# Fitting a nanobody to a PqqD family peptide chaperone

The site on this HPr-rel-A system PqqD family peptide chaperone, from Alphaproteobacteria, poses a mixed chemical problem. Its strands offer backbone hydrogen bonds and nonpolar side chains, its helices add more hydrophobic surface, and charged residues lie alongside both. A binder has to cover the greasy parts without leaving polar groups buried and unpaired.

Target sequence: MTQKIRRNDDVFTAPVDGTILLLNAETGSYHGLSPVASRIWELLADPTDETALVSQLLAEFAVTPEQCAREVTDFLAALRARGLIDET

Starting nanobody: QVQLVESGGGSVQAGGSLRLSCAASGSTSSIRYVGWFRQAPGKEREGVAALSTRSGSTYYANSVKGRFTVSLDNAKNTVYLQMNSLKPEDTALYYCAALEPISSTEFITDFEAYWGQGTQVTVSA

Folding the sequences together gives this model.
Amino acid sequence: MTQKIRRNDDVFTAPVDGTILLLNAETGSYHGLSPVASRIWELLADPTDETALVSQLLAEFAVTPEQCAREVTDFLAALRARGLIDET
Amino acid sequence: QVQLVESGGGSVQAGGSLRLSCAASGSTSSIRYVGWFRQAPGKEREGVAALSTRSGSTYYANSVKGRFTVSLDNAKNTVYLQMNSLKPEDTALYYCAALEPISSTEFITDFEAYWGQGTQVTVSA
């Protein structure tokens, strides 16, 4: 409940061509983020939670609250599965 | 399969310039990004520069911005790193990497990376 989410400090980022390239030196994995996902990644630079992410994205994008919440949840799960976020 | 061979390393005095080359061979048509990385003795490998093969867009680490330029010659399948105003702290083994997409979701594309063997750059004070 009180746990915060932040992007992993050990992941090198390179914004190229509207995409963020992520290099996880620990796992040797390389990933590219879509433009929308890249915005969420930027917001994860500081500790935050799912509610704050959804609120910010609703202010920036024309989406329903239900759609936004689902996409944030799915994207965070994808980042977690790849070791790209820390939870505290 | 993609093979990468770096060249152009060497010794130079501070303030000097070098141009590194990364020649790619094999099945290169699906390479989406190329990057330059470096590793100094006793340090972790760090990203230096990246280039999109589709748009030509580039990125530079803050430590090299304004001094290094990455470029691509499609006809030769070769990526260059022009390094100007070199400093002793630029001394490292320099690697190129080529990134090939292996899977995508609507949010994340995963890449396989192909690496060269590296080329040494030594900058004397």

Every structure and binding effect described here is computed, not measured. Numbering is sequential along each chain and follows no antibody scheme. Substitutions are always in the nanobody, and each candidate is made from the best design so far.

## CDR3 along the strand edge and helices

The first candidate is S57R/L99F/T109S/D110Q. In CDR2, S57 rests against the target's D17. In CDR3, L99 lies on target Y30, T109 pairs backbone to backbone with target G32, and D110 makes a hydrogen bond to target H31 and a salt bridge to target R82. Predicted binding is weaker. No reliable pose emerges, so the responsible substitution is unclear.

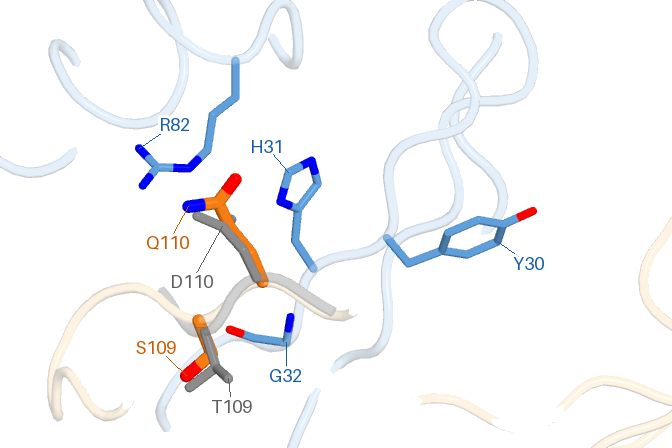
D110Q and T109S are laid onto the earlier pose near target Y30, H31, G32 and R82, with old side chains gray, new ones orange and target residues blue. These views use one predicted model apiece and draw its polar contacts as dashes; the discussion ignores those that don't recur across predictions.

Next comes L51V/S55E/I108L/F111Y. In CDR2, L51 grazes target V16 and S55 hydrogen-bonds to target D17. In CDR3, I108 sits among the target's H31, L33, F75, A78 and R82, while F111 covers target L21, Y30 and H31 and pairs with the Y30 backbone. The candidate is predicted to bind more weakly and cannot be placed with confidence. A carboxylate near D17 could be the cause, as could either reshaped CDR3 side chain.

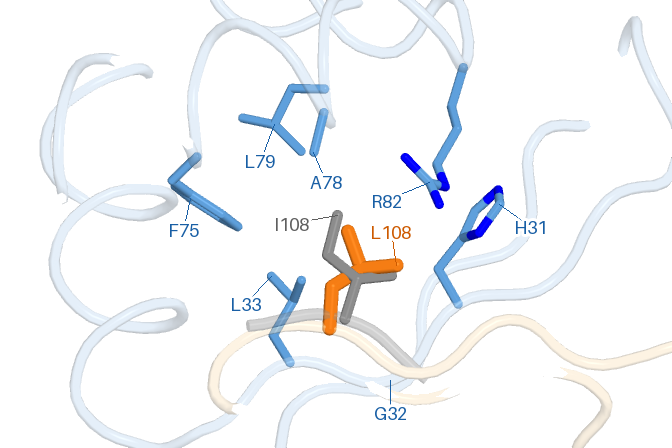
I108L is shown among target H31, L33, F75, A78 and R82.

S52R/Y59F/F107V also spans both loops. S52 hydrogen-bonds to target D17, and Y59 lies over target A14 and P15. F107 pairs with the backbone of target S34 and touches that chain's A37, E71, D74 and F75. The set is predicted to be harmful, leaving the pose uncertain. Arginine may be too bulky for the serine's place, or valine too short to reach the helices.

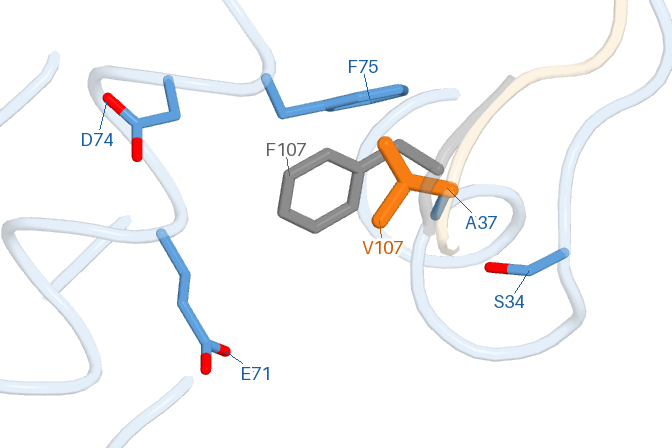
F107V appears beside target S34, A37, E71, D74 and F75.

Y59I/I108E replaces the ring over target A14 and P15 and the isoleucine beside target L33 and F75. Predicted binding is weaker, with no dependable structure. The cost of burying a charge among nonpolar residues is a plausible explanation.

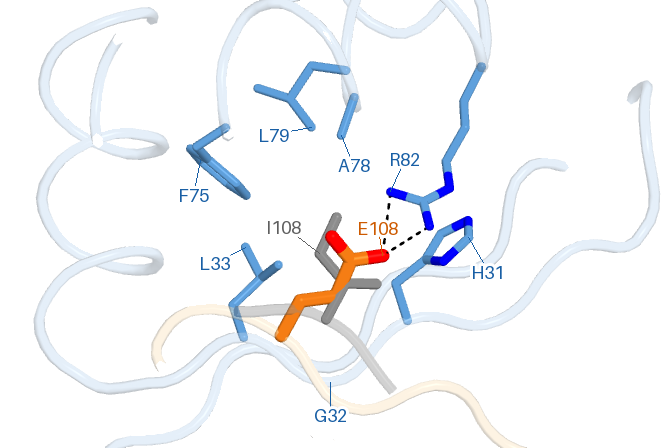
I108E is drawn with target L33, F75, A78, L79 and R82.

In A50S/E106N, the original CDR2 alanine lightly touches target A14, V16 and L21. E106 makes a backbone hydrogen bond to target S34 and sits near the like-charged target E71. The pair is predicted to be harmful, and no trustworthy pose explains why. A hydroxyl may be poorly suited to the nonpolar surroundings of position 50.

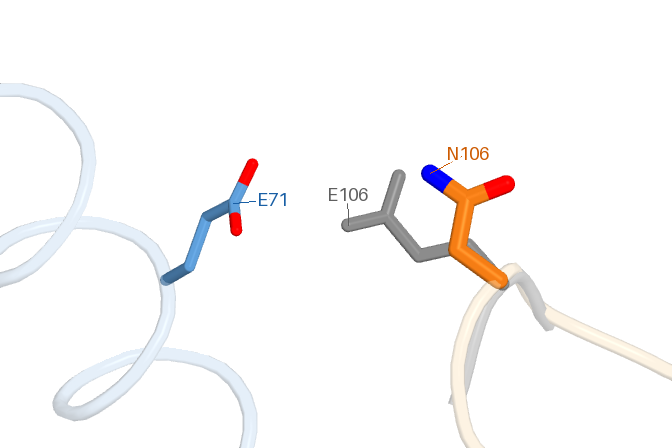
E106N is shown near target E71.

## Aromatic side chains on the strands

Y33F/S55M/Y59F removes hydroxyl groups. Y33, in CDR1, rests on target V16 and L21, S55 bonds to target D17, and Y59 covers target A14 and P15. The change is predicted to be harmless but no real gain, so it is not carried forward. F33 keeps the same partners, M55 leans on D17 without the hydrogen bond, and F59 also reaches target F12. These hydroxyls seem dispensable, at least in this combination.

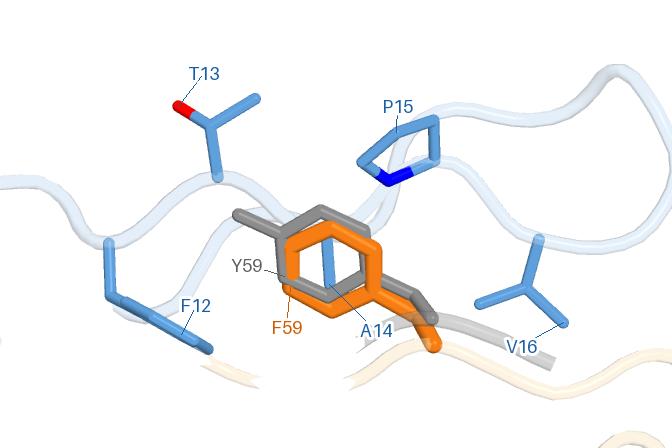
Y59F appears against target F12, A14 and P15.

S57T/F111Q alters the serine beside target D17 and the ring on target L21, Y30 and H31. This candidate is predicted to bind more weakly. Its contacts are unresolved, though glutamine would probably cover that surface less well than phenylalanine.

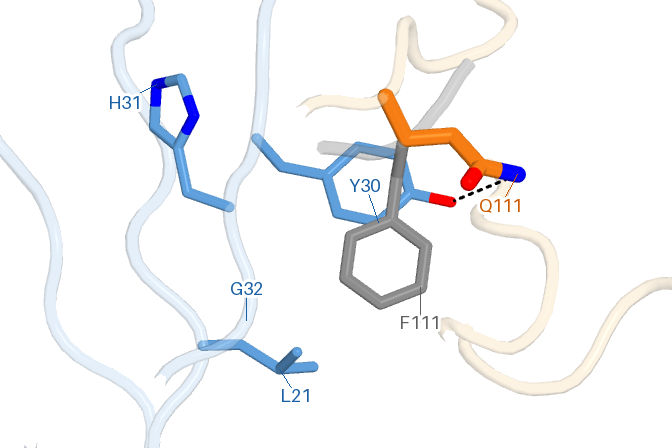
F111Q is drawn with target L21, Y30, H31 and G32.

Y59L/F111P replaces the tyrosine on target A14 and P15 and the phenylalanine whose backbone pairs with target Y30. Predicted binding is again weaker, without a settled pose. Proline lacks an amide hydrogen and restricts the backbone, so it may disrupt that pairing.

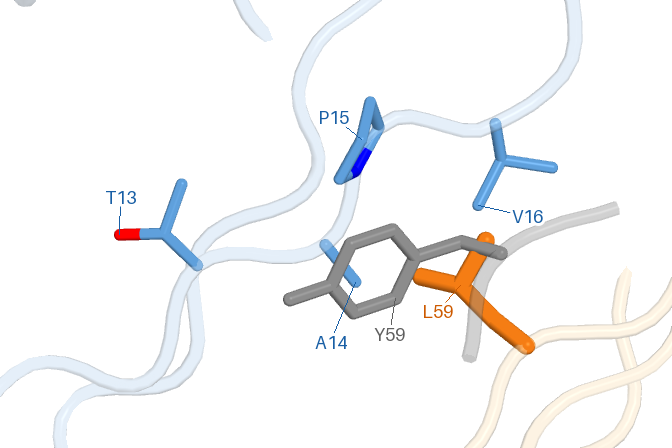
Y59L is shown beside target T13, A14, P15 and V16.

## The helical patch and the charges around it

In F107M/E112K, F107 lies against target A37, E71, D74 and F75, while E112, also in CDR3, has no lasting target contact. The candidate is predicted to bind more tightly and becomes the best design so far. M107 keeps the backbone bond to target S34 and all the packing except that on D74, and K112 finds no steady partner. Flexible methionine may fit the helices better, though the charge reversal could also contribute.

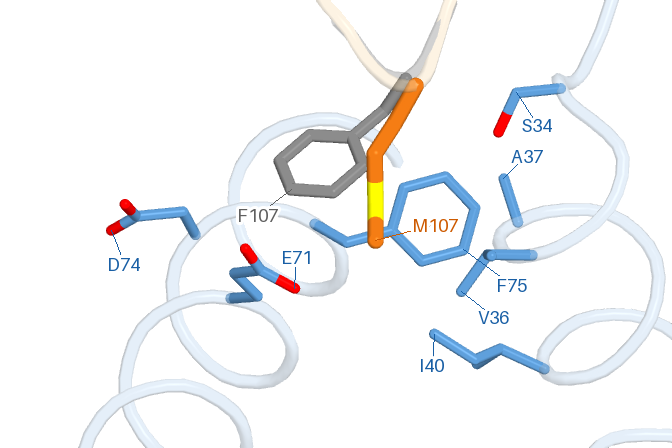
F107M appears among target S34, V36, A37, E71 and F75.

L51F/E106G/D110A follows. L51 and E106 only brush target V16 and S34, respectively, whereas D110 bonds to target H31 and R82. Predicted binding is much stronger, and all three substitutions are carried forward. F51 has no steady contact, G106 still brushes S34, and A110 gives up the polar bonds, merely grazing target Y30 and H31. Elsewhere, framework F37 and R45 gain target A25 and framework E44 gains target E26, while the nanobody's S57 and F111 lose their packing on target D17 and L21, respectively. The local contacts do not explain the gain, but the nanobody may settle differently and bring its framework closer.

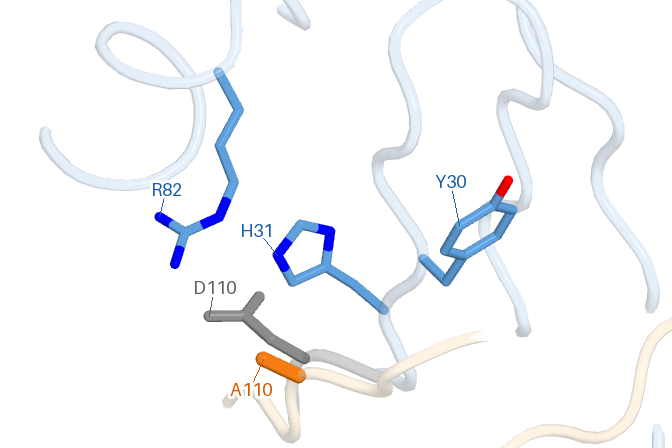
D110A is shown with target Y30, H31 and R82.

In A50S/R54G/I108L, A50 skims the target's nonpolar strand surface, R54 in CDR2 grazes target D17, and I108 sits against target H31, L33 and F75. The combination is predicted to be very harmful and yields no reliable pose. A50S and I108L have each appeared in an earlier losing candidate, which casts suspicion on both without isolating either.

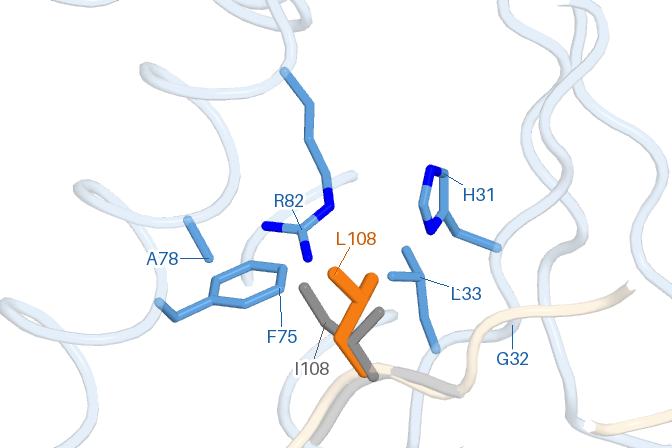
I108L is drawn beside target H31, G32, L33 and F75.

S52E/A110D changes the serine that hydrogen-bonds to target D17 and the alanine that grazes target Y30 and H31. The candidate is predicted to bind far more weakly. D110 recovers its bonds to target H31 and R82, while E52 lies on target V16 with its charge close to D17. The nanobody's S57 and F111 regain their packing, but its R32 loses a salt bridge to D17, and its F37 and L99 lose target A25 and L23, respectively. Repulsion between E52 and D17 is the likeliest cause.

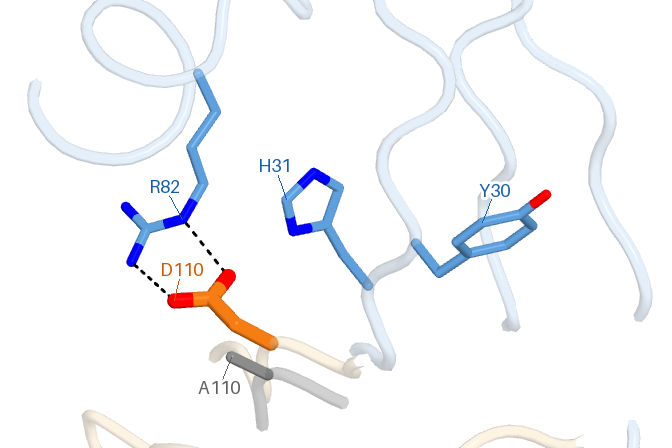
A110D appears near target Y30, H31 and R82.

## CDR1 and CDR2 around the acidic loop

R32D/R54P/T109S replaces the CDR1 arginine salt-bridged to target D17, the CDR2 arginine grazing that same residue, and the threonine paired with target G32. Predicted binding is much weaker, and the pose is unresolved. Turning an attraction to D17 into a repulsion may be costly, although the proline or serine could also unsettle its loop.

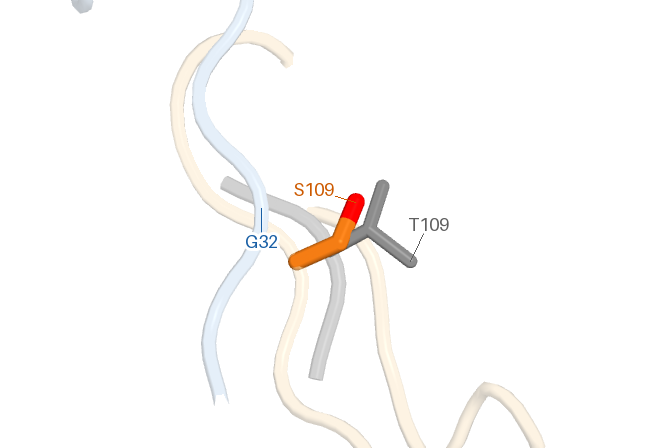
T109S is shown opposite target G32.

In R54S/Y59H/T105D/A110D, R54 grazes target D17, Y59 covers target F12, A14 and P15, T105 in CDR3 has no steady contact, and A110 brushes target Y30 and H31. The set is predicted to be helpful and gives the new best design so far. H59 keeps the packing and adds a hydrogen bond to the backbone of target T13. S54 still grazes D17, and D105 has no steady partner. D110 bonds again to target H31 and R82, and the nanobody's I108 gains target A78. Its R32 and S57 lose bonds to D17, and its F37 loses target F12. The new polar bonds may outweigh these losses, but no substitution is isolated.

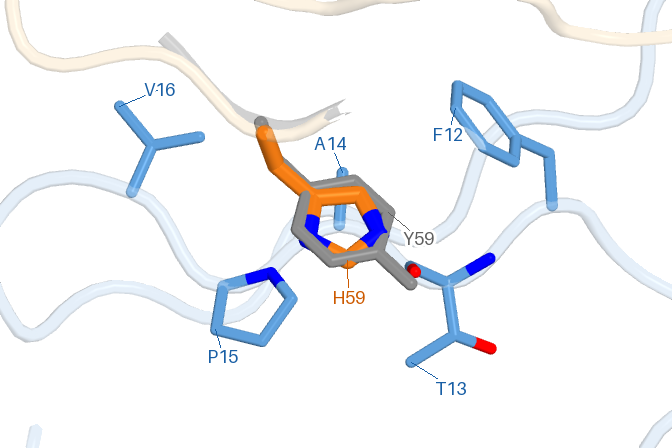
Y59H is drawn with target F12, T13, A14 and P15.

Y33R/A50R/G106D puts charges where Y33 rests on target V16 and L21, A50 skims the same strands, and G106 brushes target S34. This candidate is predicted to bind much more weakly, with no credible placement. Long, charged arginines probably fit poorly against that nonpolar surface.

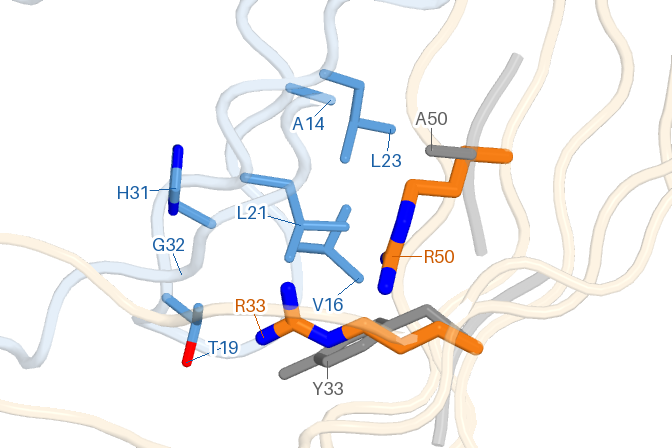
A50R and Y33R are laid onto the earlier pose near target A14, V16, L21 and L23.

In H59Y/M107H/F111Y, H59 bonds to target T13 and covers target F12, A14 and P15. M107 touches target V36, A37 and F75, and F111 lies on target L21, Y30 and H31. The substitutions are predicted to be strongly harmful. Y59 gains target V16 but loses F12 and the T13 bond, H107 trades V36 and A37 for target E71, and Y111 trades L21 for target G32. The backbone pairing survives. The nanobody's R32 and S57 regain target D17 and its F37 reaches Y30, but its E44 and R45 lose target E26 and its L99 loses target L23. Poorer hydrophobic packing across several positions may explain the drop.

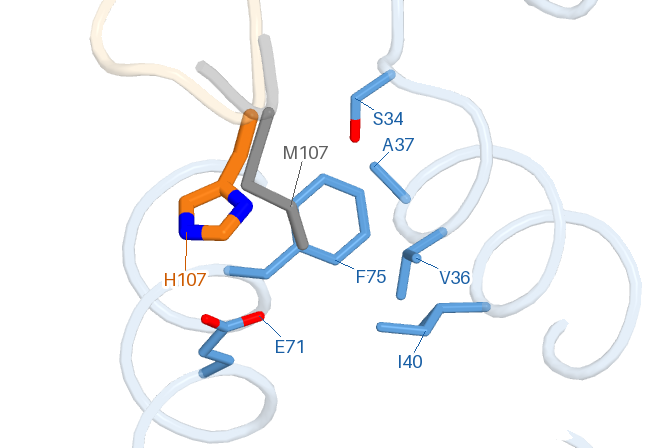
M107H appears among target S34, V36, A37, E71 and F75.

## The interface as a whole

The best design overall is L51F/R54S/Y59H/T105D/E106G/F107M/E112K, with position 110 back at its original aspartate. It is predicted to bind far more tightly than the start, and its interface is modelled with confidence.

Final sequence: QVQLVESGGGSVQAGGSLRLSCAASGSTSSIRYVGWFRQAPGKEREGVAAFSTSSGSTHYANSVKGRFTVSLDNAKNTVYLQMNSLKPEDTALYYCAALEPISSDGMITDFKAYWGQGTQVTVSA

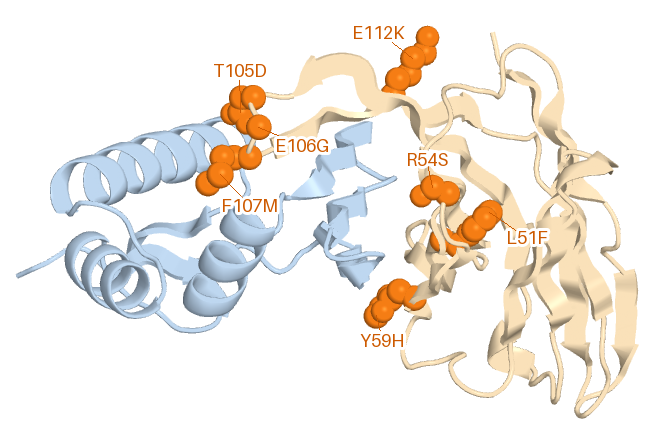
The final complex shows the target in pale blue and the nanobody in pale orange, with side chains that differ from the start as orange spheres.

The predictions favor a CDR3 whose backbone at 107, 109 and 111 pairs with target S34, G32 and Y30. Hydrophobic side chains accompany that pairing: methionine at 107 against the helices, isoleucine at 108 by target L33 and F75, and phenylalanine at 111 on target L21 and Y30. The nanobody's D110 can bond to target H31 and R82, though a design lacking those bonds also fares well.

On the strands, the predictions favor an aromatic ring at nanobody position 33, alanine at 50 and a ring at 59, where histidine can also bond to the target backbone. Serines at 52 and 55 hydrogen-bond to target D17, with 55 appearing more tolerant. The nanobody's L99 and framework F37, E44, R45 and W115 extend the interface over target L23, A25, E26 and Y30.

The predictions disfavor acidic residues facing target D17, charges at nanobody positions 33, 50 and 108, valine or histidine at 107, and every replacement tried at 50, 52, 108, 109 and 111. Because the substitutions always come in groups, each of these preferences remains an inference.